# Tuning a minibinder against a Marinobacter GGDEF protein

Target, from a Marinobacter GGDEF domain-containing protein: MSVIAIDFDHFKAVNDTHGHNVGDPVLVEVASVFRQFSRDRDLVARFGGEEFVILLPGADLAEAFGCAERIRNAVEAMIIDGGDGLAVQVTVSVGVAEVNPLLESVEGAVKRADRSLYEAKAGGRNRVCGYDVPAGKALPT

Starting minibinder, 69 residues: SNFKRYLEFFKRLFEKIGDIELFEKFKEDAFEFLENDPDGDYLSDSELFLILAQLFQKYYREYLKKKRQ

Backbone model:
């Protein structure tokens, strides 16, 4: 069982520059990729305005990391029609955590994935973190 | 509300593991938890996701214990 946490890179800038009439369709089109690259056994949920979480009940860390990289690559390759000849491109940052369902809670794994997501953003965005993350470092919030 | 959508997702998951009786227990607990909000309209999507995922984990542990016997 694994969890993927996803956040849009610089999405506020999209809304500030082009307005919500452009930003909202961008969010919807990109979110459809999360479902498209997920299996029927995976659950996609929106946790915030631009934050999403995927539960992968049958995936280990390596499988979840692979899924996260496929999603990241697919979003990076999108060119979204913003209207009036506007082409919009966005990226996502992604955090991944594996959970042993016998030993720890899904909520604990979501917090670890969220921490790894923060590391992905701090490390330059448009990347996946969570594989072999060192324990014990506090992250700025 | 996404409650019905999430409930259908977990139903399919319990059907794939071959124990629909565990889904009926899961569903009963989910409705009991949401007694004052049966459609999940007053919960955020993240709160609803975590509650249902935790209930799934409870009954998935029961399934795993049955298989070990």

In the starting model, binder helix 1 lay against target Arg41, Leu43 and Pro57. Helix 3 crossed a hydrophobic strand surface, including target Ala45, Phe47 and Leu55, and reached the target loop around Pro101. All structures and changes in binding described here were computed, and none was measured.

Each trial mutated the running best, initially the starting design, and mutations were carried forward only when predicted binding improved.

## The strand surface and its flanking loops

Trial 1, Ser46→Lys in helix 3, left predicted binding about the same. Both side chains rested against target Phe47, and the added charge found no partner.

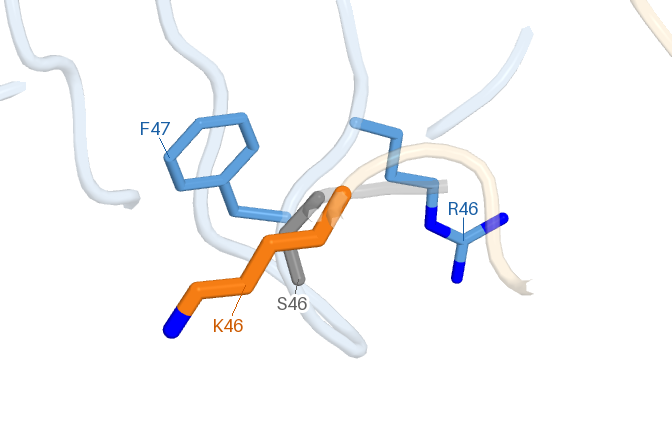
Ser46→Lys near target Arg46 and Phe47, with the old side chain gray, the new one orange and target residues blue. Here and below, any dashes link polar atoms that lie close in one sampled model; the discussion ignores those that don't recur across predictions.

Trial 2 made Phe49→Met, and a weaker binder was expected. The ring had covered target Leu43, Ala45, Phe47, Val53 and Leu55, whereas the variant could not be placed reliably. Flexible methionine may have filled this broad hydrophobic patch less well.

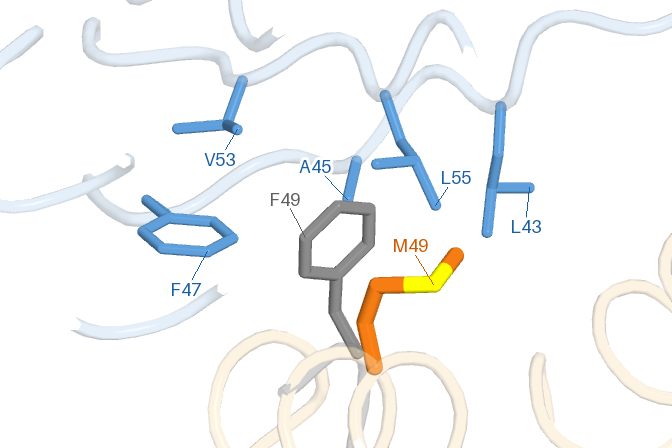
Phe49→Met, overlaid on the earlier pose, with target Leu43, Phe47 and Leu55.

With Ser46→Val/Arg61→Ile/Leu64→Val, trial 3 was expected to be a weaker binder. Binder Ser46 had touched target Phe47, while Arg61 and Leu64 had met target Leu102. Isoleucine cannot reproduce arginine's hydrogen bond to the target Pro101 backbone, a possible cost, but the variant's placement was uncertain and no mutation was isolated.

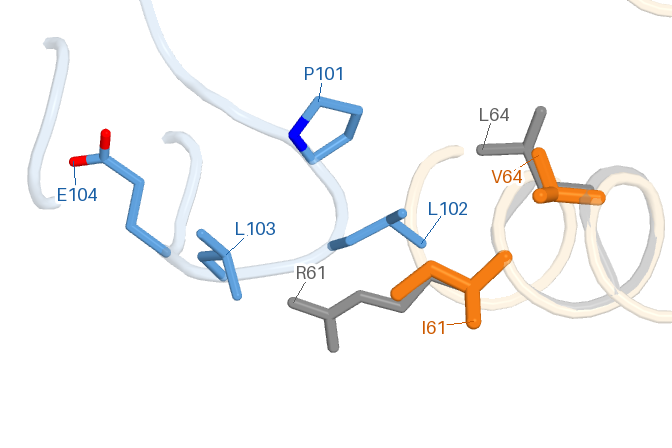
Arg61→Ile/Leu64→Val, overlaid on the earlier pose, with target Pro101 and Leu102.

Arg12→Lys/Leu13→Thr/Lys16→Gly, in trial 4, made little difference to predicted binding. In helix 1, Thr13 preserved the contact with target Pro57, Gly16 only grazed target Arg41 where lysine had rested, and position 12 stayed peripheral. This edge seemed tolerant.

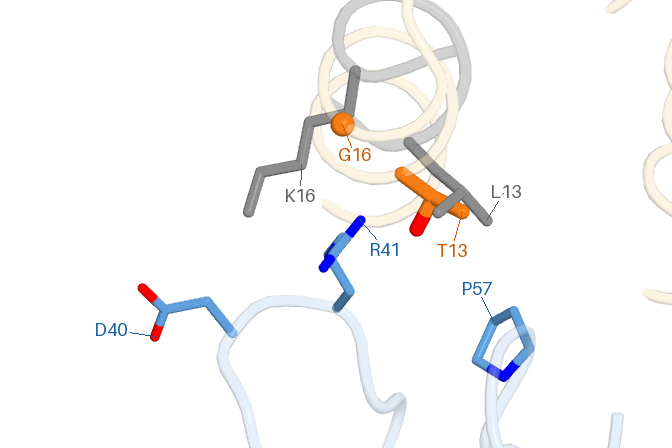
Leu13→Thr/Lys16→Gly beside target Asp40, Arg41 and Pro57.

Trial 5 combined Leu13→Thr/Ser46→Lys/Ala53→Leu and was expected to be a stronger binder, becoming the running best. Binder Lys46 now formed salt bridges with target Glu51 and Asp114, and Leu53 put more hydrophobic bulk against target Val106. Binder Thr13 moved from target Pro57 to Leu43, and binder Leu50 gained target Val110, though helix 1 lost some contacts. The first two mutations had appeared earlier without benefit, which suggested a role for Leu53, alone or in combination, without isolating it.

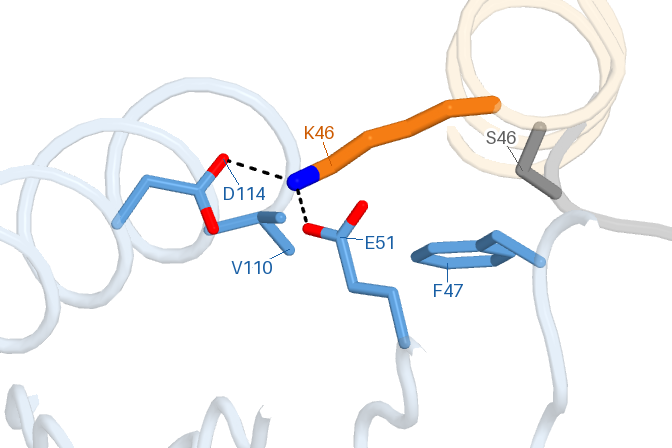
Ser46→Lys with target Phe47, Glu51, Val110 and Asp114.

## The middle of helix 3

In trial 6, Leu53→Pro gave what was expected to be a weaker binder. Proline still touched target Val106, but the binder shifted and its Lys46 lost the salt bridges. Proline lacks the backbone amide hydrogen that helices use, so it may have distorted helix 3.

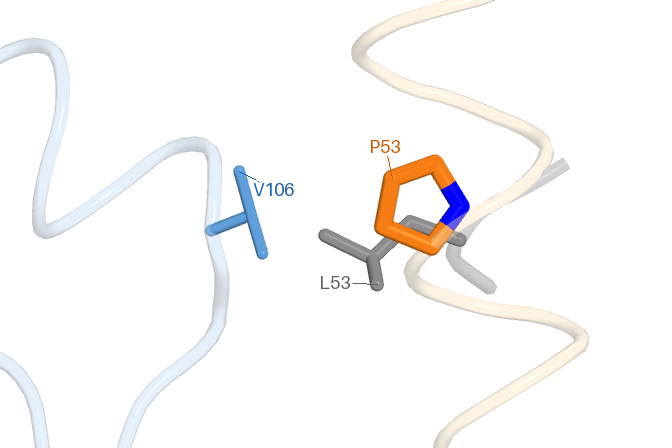
Leu53→Pro near target Val106, with the old binder overlaid on the new pose.

Leu50→Ile, in trial 7, was expected to bind about as well as the running best. Either isomer lay against target Glu107 and Val110, suggesting that the site accepted a change in branching.

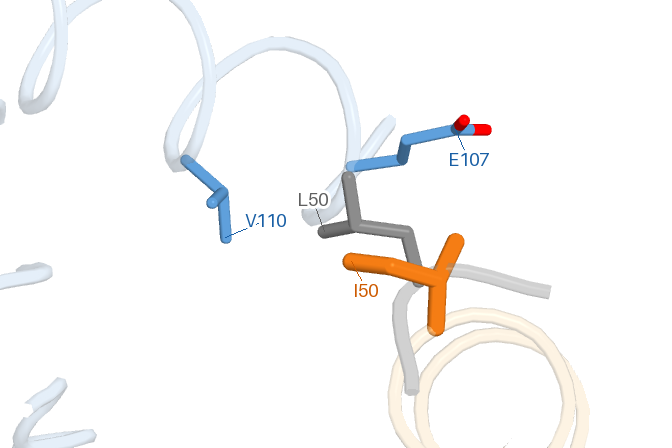
Leu50→Ile beside target Glu107 and Val110.

Trial 8 introduced Leu53→Tyr, and the expectation was a much weaker binder. Leucine had sat against target Val106, but no dependable arrangement emerged with tyrosine. Its rigid ring and polar hydroxyl probably suited this hydrophobic space poorly.

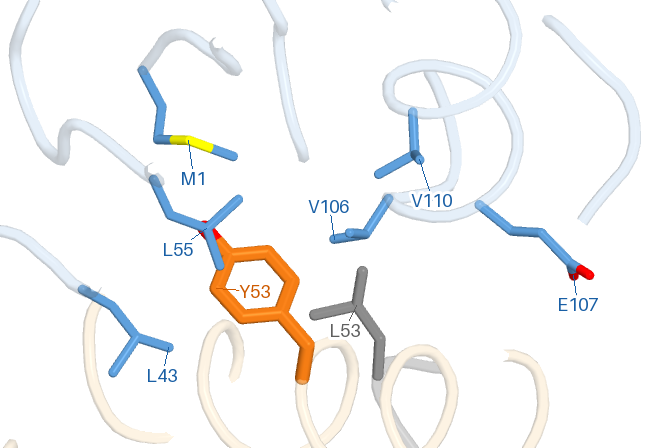
Leu53→Tyr among target Leu43, Leu55, Val106 and Val110.

After Tyr6→Phe/Phe49→Ala/Leu53→Met in trial 9, predicted binding was essentially unchanged. Binder position 6 traded a hydrogen bond to the target Arg46 backbone for contact with target Leu43 and Ala45. Binder Ala49 kept only target Phe47, while Met53 spread across target Leu43, Phe47, Leu55 and Val106, perhaps compensating for the missing ring. The binder's Lys46 salt bridges also disappeared, so gains and losses may have cancelled.

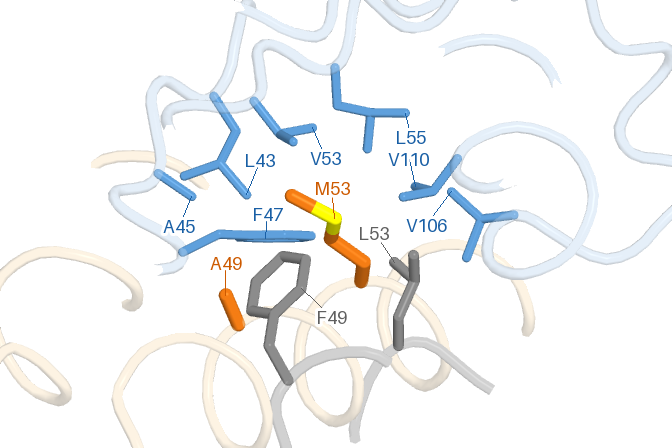
Phe49→Ala/Leu53→Met with target Leu43, Phe47, Leu55 and Val106.

## Helix 3 and the target's Pro101 loop

Trial 10, Leu50→His/Gln57→Glu/Tyr60→Asn, was expected to yield a far weaker binder. Binder Gln57 had hydrogen-bonded to the backbone of target Pro101, Glu104 and Val106. Leu50 had met target Glu107 and Val110, and Tyr60 target Met1 and Pro101. The variant's position was unresolved, but losing hydrophobic surface and replacing a hydrogen-bond donor with a negative charge could both have hurt.

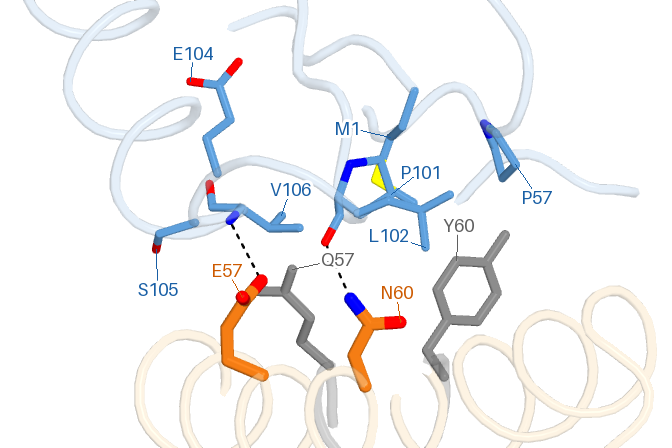
Gln57→Glu/Tyr60→Asn with target Met1, Pro101, Glu104 and Val106.

From Leu50→Lys/Leu53→Ile/Arg61→Leu in trial 11, a much weaker binder was expected. The leucines had covered target Val106, Glu107 and Val110, and binder Arg61 had bonded to the backbone of target Pro101 and Glu104. With no trustworthy model of the complex, the new charge, altered branching and lost donor all remained possible causes.

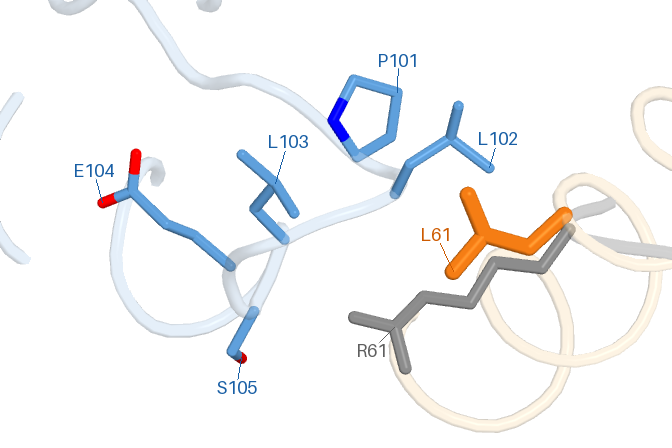
Arg61→Leu, overlaid on the earlier pose, with target Pro101, Leu102 and Glu104.

Trial 12 made Gln57→Leu alone, and the result was expected to be a weaker binder. Leucine's side chain cannot form glutamine's hydrogen bonds to the target backbone, and the variant had no reliable placement. The loop therefore appeared to need a polar partner here.

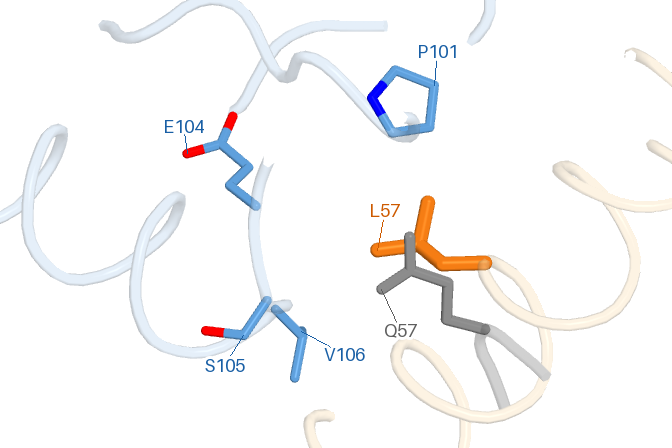
Gln57→Leu beside target Pro101, Glu104, Ser105 and Val106.

## Helix 1 along the target's Asp40 to Ala45

Phe9→Leu, in trial 13, was expected to make a much stronger binder and became the running best. Leucine kept contact with target Leu43 and Ala45 but gave up Val44. Binder Tyr6 gained target Phe47, and binder Arg12 gained a salt bridge and backbone hydrogen bond with target Asp40, while binder Arg61 lost its bond to target Glu104. The smaller side chain may have let helix 1 settle more snugly.

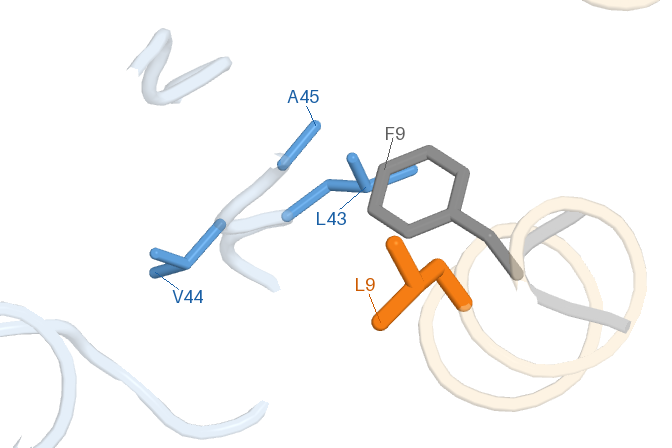
Phe9→Leu with target Leu43, Val44 and Ala45.

Trial 14, Lys16→Gln, brought no appreciable change in predicted binding. Both residues lay against target Asp40 and Arg41, so the charge seemed dispensable, as did the lost contact between binder Ile17 and target Arg41.

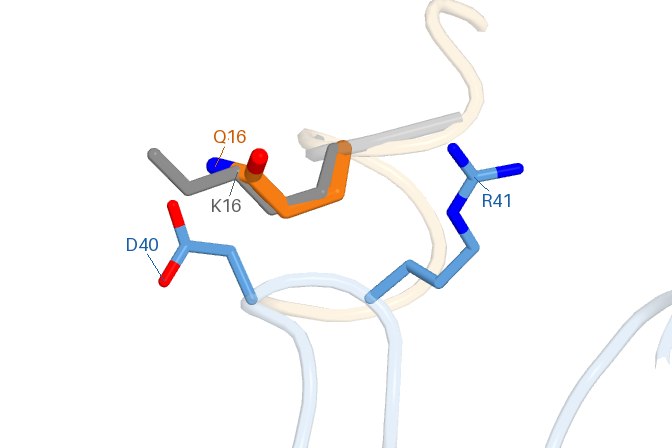
Lys16→Gln beside target Asp40 and Arg41.

## Around the hydrophobic centre

With Tyr60→Ser, trial 15 was expected to be a far weaker binder. The helix 3 tyrosine had spanned target Met1, Pro57 and Pro101, and the variant could not be positioned with confidence. Serine offers a hydroxyl but little reach or surface, implying that the large ring mattered.

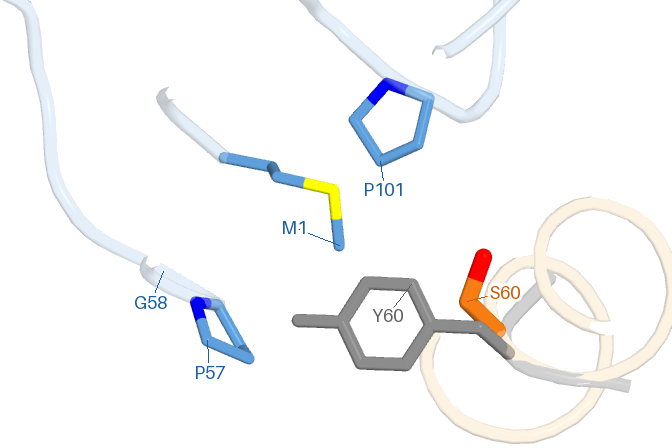
Tyr60→Ser, overlaid on the earlier pose, with target Met1, Pro57 and Pro101.

Trial 16 combined Arg12→Lys/Leu53→Met/Gln54→Tyr, and a much weaker binder was expected. Binder Lys12 lost arginine's hold on target Asp40. Tyr54 gave up a hydrogen bond to target Glu107 and only brushed Val106, while binder Met53 kept target Leu55 and Val106 and added Val110. Lys12 and Met53 had been tolerated in other backgrounds, making Tyr54 a suspect, though an unproven one.

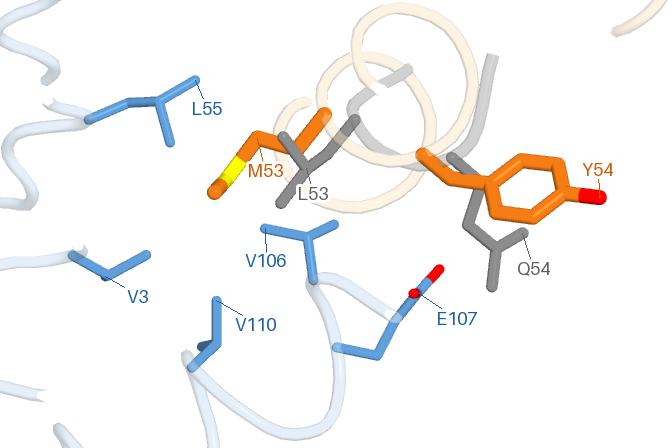
Leu53→Met/Gln54→Tyr with target Leu55, Val106, Glu107 and Val110.

For Lys46→Arg in trial 17, predicted binding stayed level. Arginine retained the contact with target Phe47 and the salt bridge to Asp114, but not the one to Glu51. Either cation seemed acceptable beside these acids.

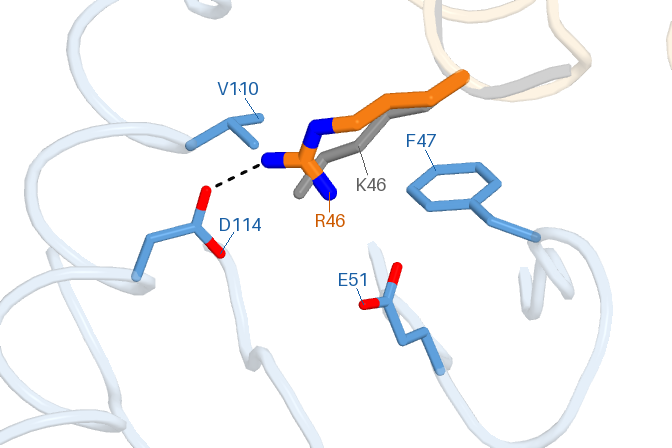
Lys46→Arg with target Phe47, Glu51 and Asp114.

Trial 18, Tyr6→Met/Lys16→Gly/Ile17→Leu, was expected to bind much like the running best. Binder Met6 kept target Phe47 without tyrosine's backbone bond, Gly16 largely withdrew from target Asp40 and Arg41, and Leu17 still met target Arg41. Binder Arg12 lost its bonds to target Asp40, so either these were dispensable or new contacts, such as binder Tyr60 bonding to the target Gly58 backbone, compensated.

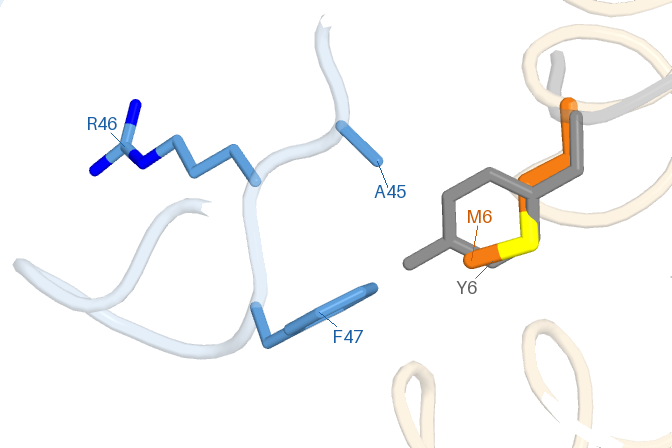
Tyr6→Met beside target Ala45, Arg46 and Phe47.

## The whole interface

The best design overall came from trial 13, carried Phe9→Leu/Leu13→Thr/Ser46→Lys/Ala53→Leu, and was expected to be a much stronger binder than the start.

Its sequence: SNFKRYLELFKRTFEKIGDIELFEKFKEDAFEFLENDPDGDYLSDKELFLILLQLFQKYYREYLKKKRQ

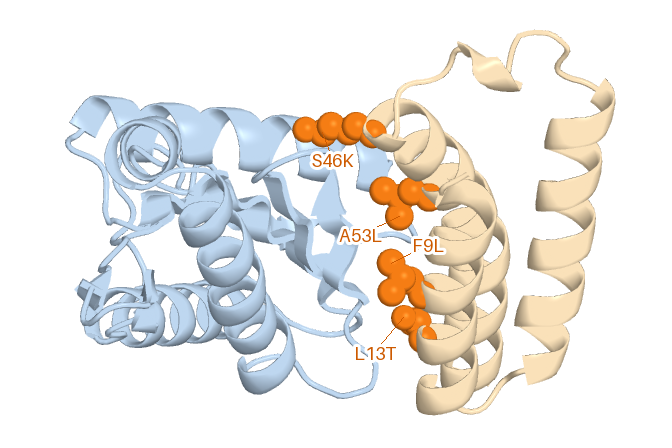
The final complex, with the target pale blue, the binder pale orange and side chains differing from the start as orange spheres.

The predictions favored a hydrophobic centre of well-fitted side chains: binder Leu9 over target Leu43 and Ala45, binder Phe49 across the strands, leucine or isoleucine at binder position 50, and Leu53 against target Leu55 and Val106. Alanine at binder position 49 was tolerated in a combination that included Met53.

At the target's Pro101 loop, they favored binder Gln57 for backbone hydrogen bonds and Tyr60 for its broad ring. Keeping binder Gln54 and Arg61 also looked prudent, although that evidence came from combined mutations. Lysine or arginine at binder position 46 suited the nearby target acids, though lysine alone brought no gain, and binder positions 6, 13, 16 and 17 accepted substitutions.

The predictions disfavored proline or tyrosine at binder position 53, a lone change to methionine at 49, leucine at 57 and serine at 60. Overall, they favored matching each side chain's size and hydrogen bonding to its site over simply adding hydrophobic bulk.